# Replacements in a minibinder against a YkgJ family cysteine cluster protein

The target was a YkgJ family cysteine cluster protein from Thermoproteota.

Target sequence: MESGVQEDVLGKALSREEKQKDPKKRWVQKMIRSAKLHHKICPYFDRKKKLCFLKLGEKCPYEGKFDNCPVFVQFLEKRYDEITAAGKPLPADFEDPLVQFGVEMF

Starting binder: SLEAKIRETFAKIVRLMELAEKYGRDDPDFRRGAIRMIMMYIAEMMMLIEMLERERARNGGANQ

This is the structural model for those sequences.
């Protein structure tokens, strides 16, 4: 039997690992991690106007922080669906043209 | 419906063109960002149109 605190942490880690075993959610997290290596703020955020291009000019409520932005996540989920439906290998990095421009551009 | 999605995607393109005109005249970075998004939605609309054509071909062939 695991310790109470350690078991709670391990239990949460197993729950998080089980959620991360969802291939779509796992890939989206990989894209977020790789996007953060290249971008300090959301690449779809306009700094001067503080607008979100993915929301067609609505103000970004996160000041360009995209870690838990549902709009950014939904965009990546759509890319996952498009790439897998096209039978193409999933990119390893957010900067890949399949993520940036979609499968139709190729 | 696929037709509704095509109309929605076209409306997004129109909105982005309006934003590019409104904010992009004196802001090349904003203009480029808007144009990038327009290109993305054009690609989406092409995909949706292809899907609609396939749907109509199946329905027409199946029903006739």
């Amino acid at each position: 039997m695991e310790s109470g605190v350690q078991e709670d942490v391990l239990g949460k880690a197993l729950s998080r690992e089980e959620k991360q075993k969802d291939p779509k959610k796992r890939w989206v997290q990989k894209m977020i991690r790789s996007a953060k290596l290249h971008h300090k703020i959301c690449p779809y955020f306009d700094r001067k106007k503080k607008l979100c291009f993915l929301k067609l000019g609505e103000k970004c409520p996160y000041e360009g922080k995209f870690d838990n932005c549902p709009v950014f996540v939904q965009f990546l989920e759509k890319r996952y669906d498009e790439i897998t439906a096209a039978g193409k290998p999933l990119p390893a990095d957010f900067e890949d043209p399949l993520v940036q421009f979609g499968v139709e551009m190729f | 419906s696929l037709e509704a999605k095509i109309r929605e995607t076209f409306a997004k393109i129109v909105r982005l063109m309006e934003l590019a005109e409104k904010y992009g005249r004196d802001d090349p970075d904003f203009r480029r960002g808007a144009i990038r998004m327009i290109m993305m939605y054009i690609a989406e609309m092409m995909m949706l149109i292809e899907m609609l054509e396939r749907e109509r071909a199946r329905n027409g062939g199946a029903n006739q």

All structures and binding outcomes described here were predicted by computation, and none was measured in an experiment.

## p.Asp27Met + p.Arg36Gln

The variant p.Asp27Met + p.Arg36Gln ranked far lower than the starting design, which remained the incumbent. The binder's loop residue Asp27 had formed a salt bridge with target Lys49, despite lying near the like charge of target Asp46, and Arg36 on its second helix had hydrogen-bonded to target Gln100. The variant had no reliable pose. Losing either interaction could have mattered.

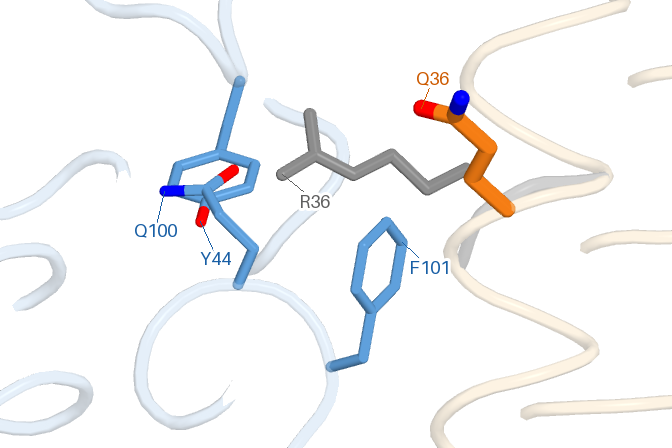
The p.Arg36Gln replacement, overlaid on the earlier design's pose, with the old side chain gray, the new one orange, and target Tyr44, Gln100 and Phe101 blue. Dashes in these pictures mark polar contacts in a single prediction; the discussion ignores those that don't recur across predictions.

## p.Met40Glu

Predicted affinity was lower with p.Met40Glu. Met40, on the binder's second helix, had rested against target Phe75, and the model could not place the variant with confidence. A carboxylate is costly to remove from water, so it probably suited this aromatic surface poorly.

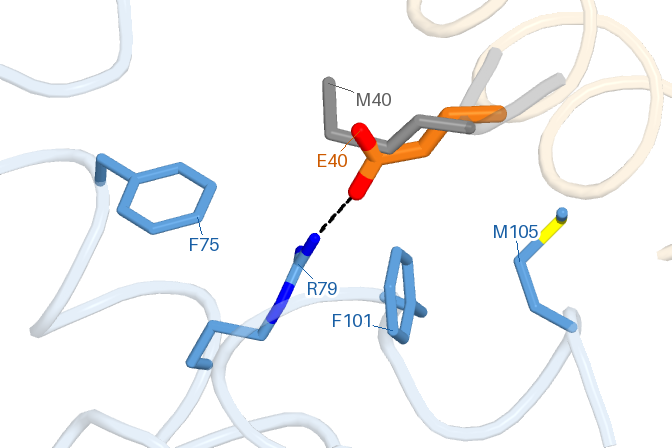
The p.Met40Glu replacement with target Phe75, Arg79, Phe101 and Met105.

## p.Phe30Ser

The calculation strongly disfavored p.Phe30Ser. From the binder's second helix, Phe30 had lain against target Asp46, Lys49, Leu51 and Phe53. No dependable pose emerged with serine, whose small polar side chain presumably could not cover this loop surface as the ring had.

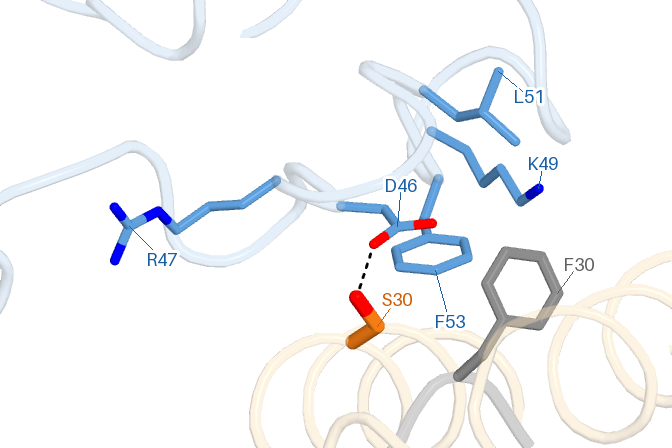
The p.Phe30Ser replacement with target Asp46, Lys49, Leu51 and Phe53.

## p.Leu16Lys + p.Arg36Glu

Together, p.Leu16Lys + p.Arg36Glu underperformed badly in silico. Leu16 on the binder's first helix had touched target Leu56, while binder Arg36 had bonded to target Gln100. The variant's placement was uncertain. Either adding charge at a hydrophobic contact or reversing the charge at position 36 might explain the drop.

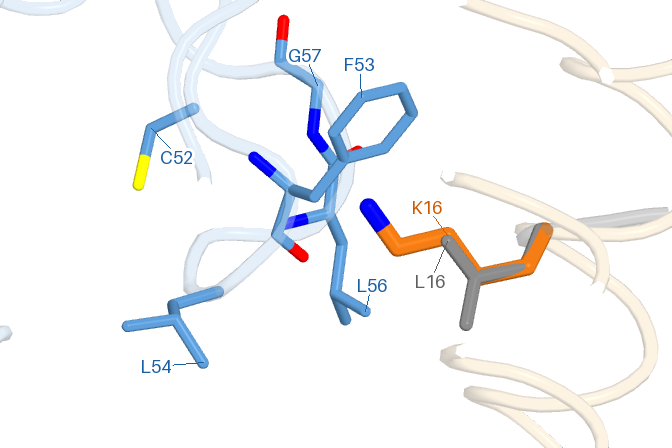
The p.Leu16Lys replacement, overlaid on the earlier pose, with target Phe53, Leu54 and Leu56.

## p.Phe30Arg

With p.Phe30Arg, the design was much less likely to bind, by the model. The fit of binder Phe30 against target Leu51 and Phe53 gave way to an uncertain pose. Arginine is large and could in principle pair with target Asp46, so this result, alongside serine's, suggested a need for a hydrophobic ring rather than bulk alone.

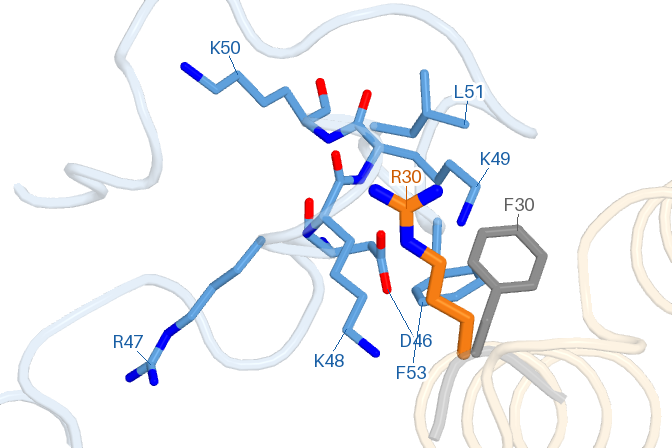
The p.Phe30Arg replacement, overlaid on the earlier pose, with target Asp46, Lys49, Leu51 and Phe53.

## p.Lys12Trp + p.Leu19Asn

Predicted affinity was far lower for p.Lys12Trp + p.Leu19Asn. Both original residues, on the binder's first helix, had contacted target Leu56, and Leu19 had also reached target Gly57. No trustworthy pose resulted. Tryptophan may have crowded the loop, or asparagine may have spoiled a nonpolar contact, but their effects could not be separated.

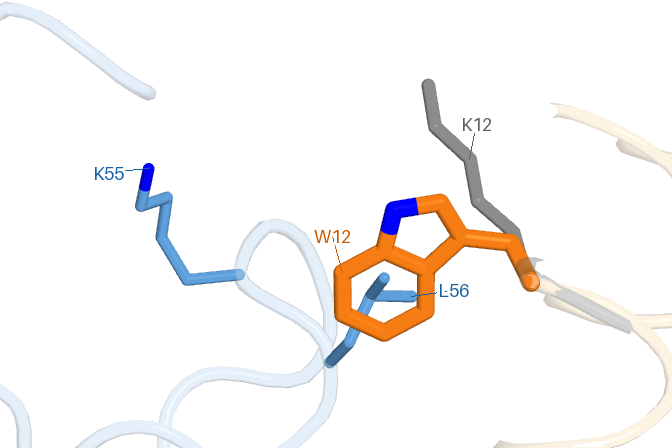
The p.Lys12Trp replacement, overlaid on the earlier pose, with target Lys55 and Leu56.

## p.Ala43Tyr

The variant p.Ala43Tyr ranked higher and became the incumbent. Ala43, on the binder's second helix, had touched target Glu104 and Met105. Tyrosine kept those contacts and also reached target Phe101. The added aromatic packing plausibly outweighed the loss of a hydrogen bond elsewhere, between binder Arg15 and the backbone of target Leu56.

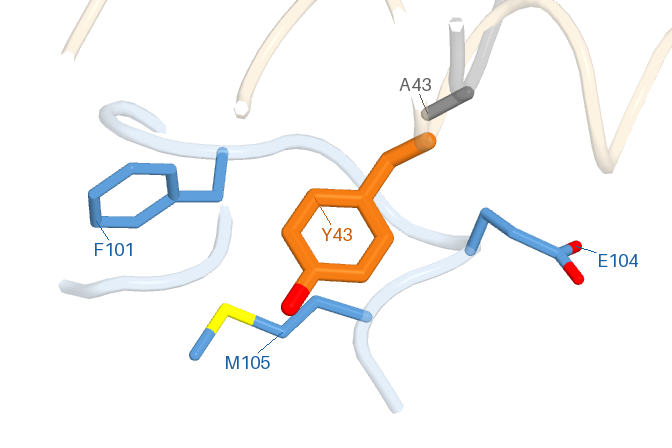
The p.Ala43Tyr replacement with target Phe101, Glu104 and Met105.

## p.Glu50Arg

The calculation favored p.Glu50Arg, which was carried forward with Tyr43. Glu50, farther along the binder's second helix, had held a negative charge near target Glu104. Arginine only grazed that residue, so a more compatible charge was a likelier explanation than any close new contact. The gain came although binder Arg36 lost its hydrogen bond to target Gln100.

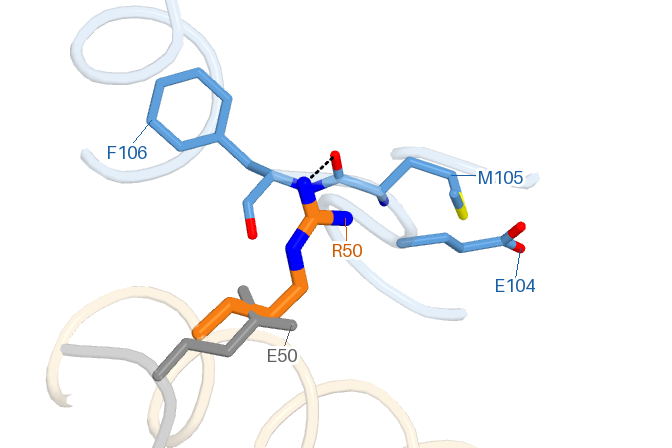
The p.Glu50Arg replacement with target Glu104, Met105 and Phe106.

## p.Lys12Val

Against the updated incumbent, p.Lys12Val ranked far lower. Binder Lys12 had leaned on target Leu56 while sitting near the like charge of target Lys78. Valine kept the Leu56 contact and removed the apparent repulsion, so the contacts did not explain this result.

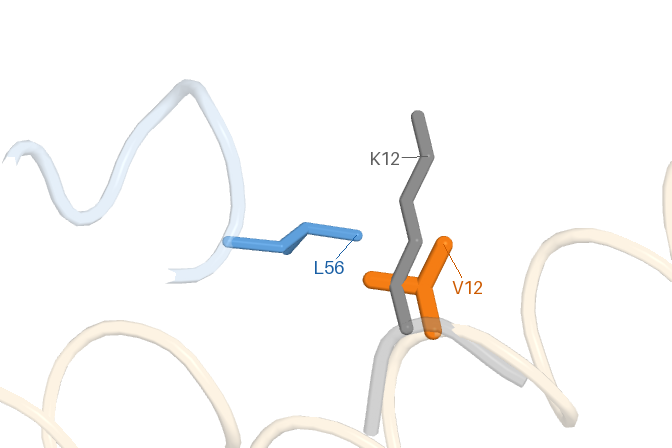
The p.Lys12Val replacement with target Leu56.

## p.Leu19Val + p.Arg54Trp

The pair p.Leu19Val + p.Arg54Trp underperformed in silico. In the incumbent, binder Leu19 met target Leu56, whereas the shorter valine met target Gly57 instead. Position 54, on the binder's second helix, made no lasting target contact before or after. The altered packing may have been responsible, though an indirect effect of tryptophan could not be excluded.

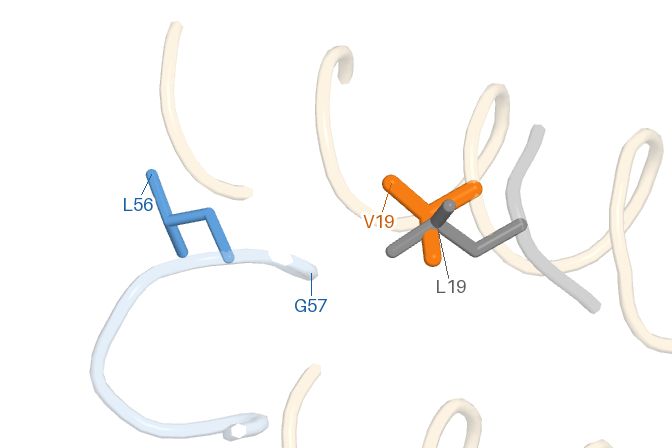
The p.Leu19Val replacement with target Leu56 and Gly57.

## p.Glu44Lys

By the model, p.Glu44Lys made binding much less likely. Glu44 on the binder's second helix had formed a salt bridge with target Lys78, while also lying near target Glu82. Lysine gave up the bridge and merely brushed Glu82. The existing ion pair was apparently worth more than relief from the neighboring like charge.

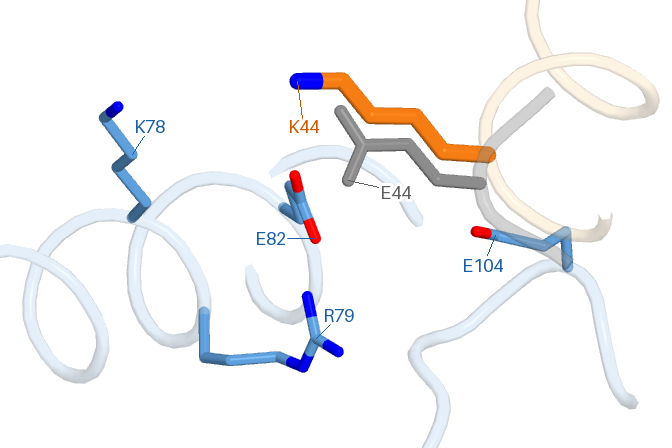
The p.Glu44Lys replacement with target Lys78, Arg79 and Glu82.

## p.Tyr23Glu + p.Asp27Gln

The combination p.Tyr23Glu + p.Asp27Gln was heavily disfavored by the calculation. Tyr23, on the binder's first helix, had covered target Lys49 and Leu51. Glutamate gained a salt bridge and a backbone hydrogen bond with Lys49 but lost Leu51, while binder Gln27 surrendered the original bridge and only skimmed target Lys48 and Lys49.

Elsewhere, binder Leu19 shifted from target Leu56 to Phe53, and binder Tyr43 lost target Glu104. The new polar bonds seemingly did not make up for these disruptions.

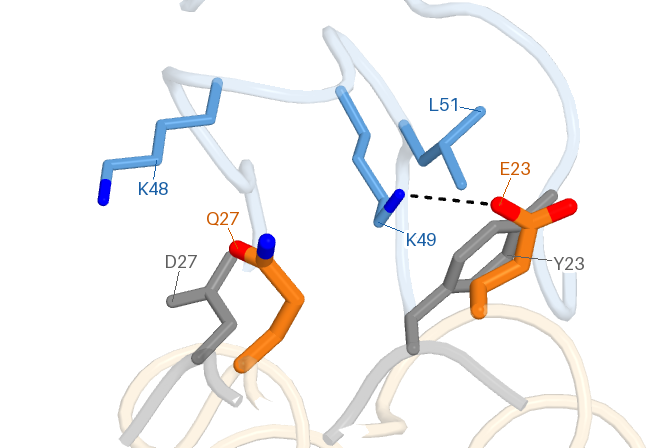
The p.Tyr23Glu + p.Asp27Gln replacements with target Lys48, Lys49 and Leu51.

## p.Tyr23Arg + p.Met40Leu

For p.Tyr23Arg + p.Met40Leu, predicted affinity was much lower. Binder Tyr23 had lain against target Lys49 and Leu51, and binder Met40 against target Phe75 and Phe101, but the variant could not be positioned reliably. Arginine might have been repelled by Lys49, or branched leucine might have fitted less well than flexible methionine.

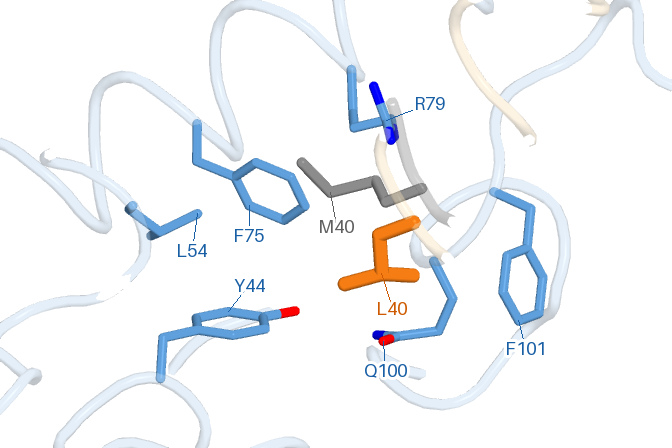
The p.Met40Leu replacement with target Tyr44, Leu54, Phe75 and Phe101.

## p.Gly33Trp

In silico, p.Gly33Trp underperformed by a wide margin. Gly33, on the binder's second helix, had made only glancing contact with target Phe53. With tryptophan the model found no convincing arrangement, which suggested too little room for so large a side chain.

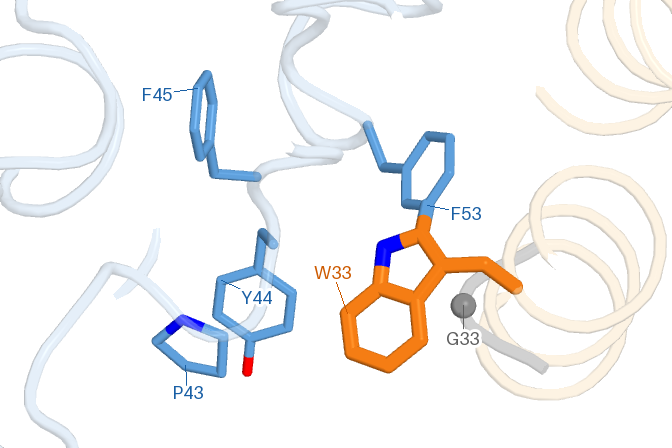
The p.Gly33Trp replacement with target Pro43, Tyr44, Phe45 and Phe53.

## p.Arg50Leu

The variant p.Arg50Leu ranked lower than the incumbent. At this binder position, both arginine and leucine scarcely reached target Glu104. Since arginine had now outranked both an acidic and a neutral residue, longer-range attraction to Glu104 was a reasonable inference.

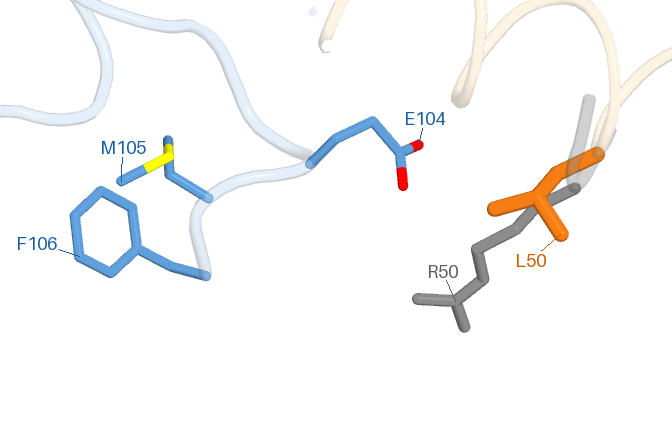
The p.Arg50Leu replacement with target Glu104, Met105 and Phe106.

## p.Phe30Pro

The model judged p.Phe30Pro far less likely to bind. It removed the binder ring that had covered target Asp46, Lys49, Leu51 and Phe53, and left the pose unresolved, as serine and arginine had. Proline lacks a backbone amide hydrogen and may also have distorted the helix.

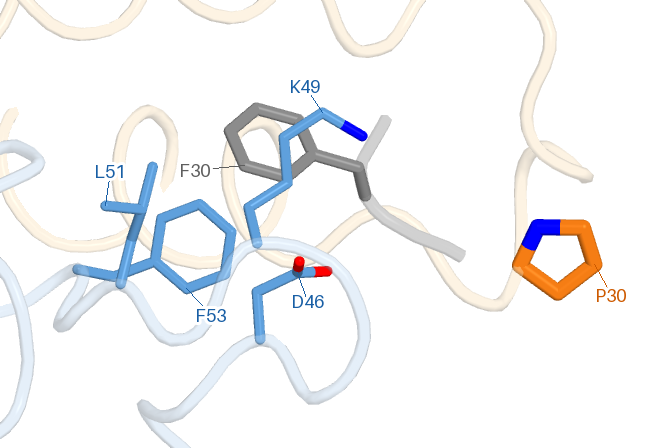
The p.Phe30Pro replacement, overlaid on the earlier pose, with target Asp46, Lys49, Leu51 and Phe53.

## p.Met40Trp

Predicted affinity was sharply lower with p.Met40Trp. Binder Met40 had nestled against target Phe75 and Phe101, whereas tryptophan yielded no credible pose. Taken with the glutamate and leucine variants, this suggested that shape and flexibility mattered here as well as hydrophobicity.

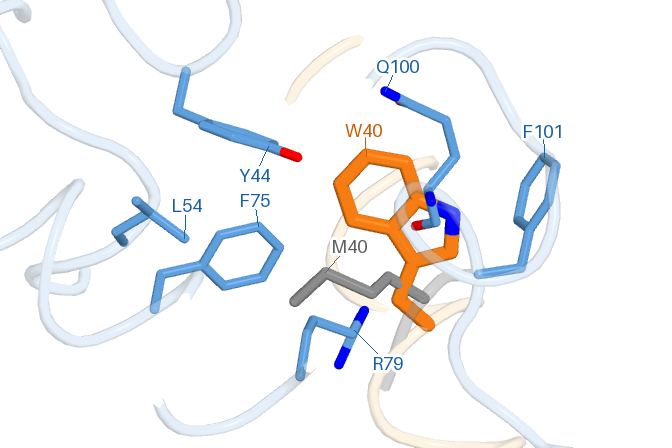
The p.Met40Trp replacement with target Tyr44, Leu54, Phe75 and Phe101.

## p.Gly33Ser + p.Met47Arg

The pair p.Gly33Ser + p.Met47Arg outperformed the incumbent in silico, and both replacements were kept. Binder Ser33 settled against target Phe53, which glycine had hardly reached. Met47, on the binder's second helix, had touched target Glu82 and Val103. Arginine formed a salt bridge with Glu82, hydrogen-bonded to the backbones of target Phe101 and Gly102, and lay against Gly102, despite the nearby positive charge of target Arg79.

Binder Arg36 also regained its bond to target Gln100, and binder Tyr43 exchanged target Glu104 for Val103. Serine's modest size and arginine's polar reach could each have helped, but neither was tested alone.

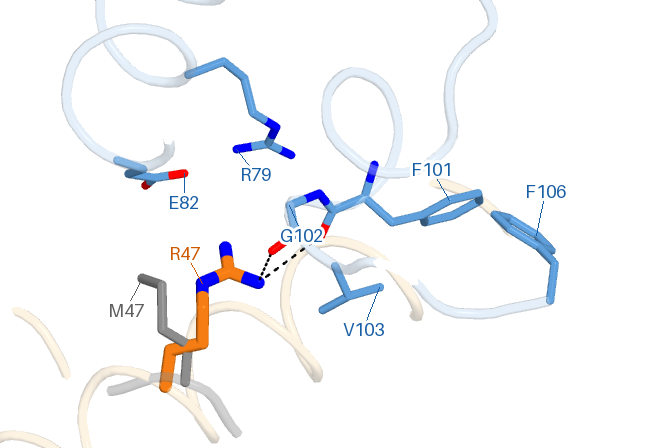
The p.Met47Arg replacement with target Arg79, Glu82, Phe101 and Gly102.

## The resulting design

The best design carried p.Gly33Ser + p.Ala43Tyr + p.Met47Arg + p.Glu50Arg. It ranked far higher than the start, and its interface was predicted with confidence.

Final binder: SLEAKIRETFAKIVRLMELAEKYGRDDPDFRRSAIRMIMMYIYEMMRLIRMLERERARNGGANQ

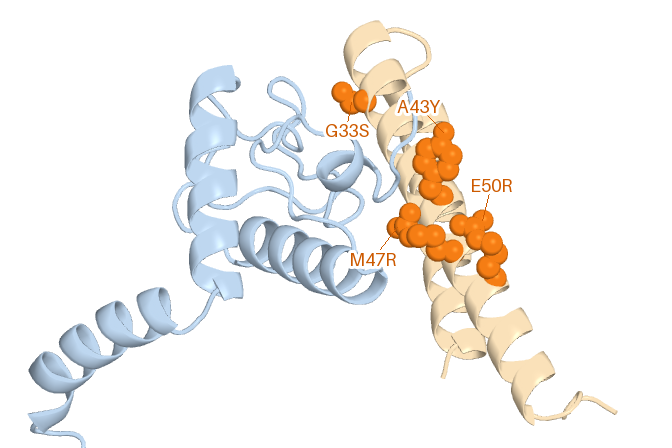
The whole final complex, with the target pale blue, the binder pale orange, and side chains that differ from the start as orange spheres.

## What this target wants from a binder

Along the target loop from Tyr44 to Gly57, the predictions favored nonpolar and aromatic coverage. Binder Phe30 had the clearest support. Leu16, Leu19 and Tyr23 were changed only in paired replacements, and binder Met37, which contacted target Tyr44, Phe53 and Leu54, was never varied. Around target Phe75 and Phe101, the favored binder residues were a flexible methionine at 40 and an aromatic tyrosine at 43. Position 33 appeared to need a small side chain.

The predictions also favored complementary charges: binder Glu44 opposite target Lys78, binder Arg50 near target Glu104 and, in company with Ser33, binder Arg47 opposite target Glu82. Paired replacements gave weaker grounds for keeping binder Asp27 and Arg36, which faced target Lys49 and Gln100 respectively. Binder Lys12 was preferred for reasons the contacts did not reveal.

The binder changes to avoid, by these calculations, were removing the ring at 30, adding great bulk at 33 or 40, placing an acid at 40 or 50, and reversing the charge at 44.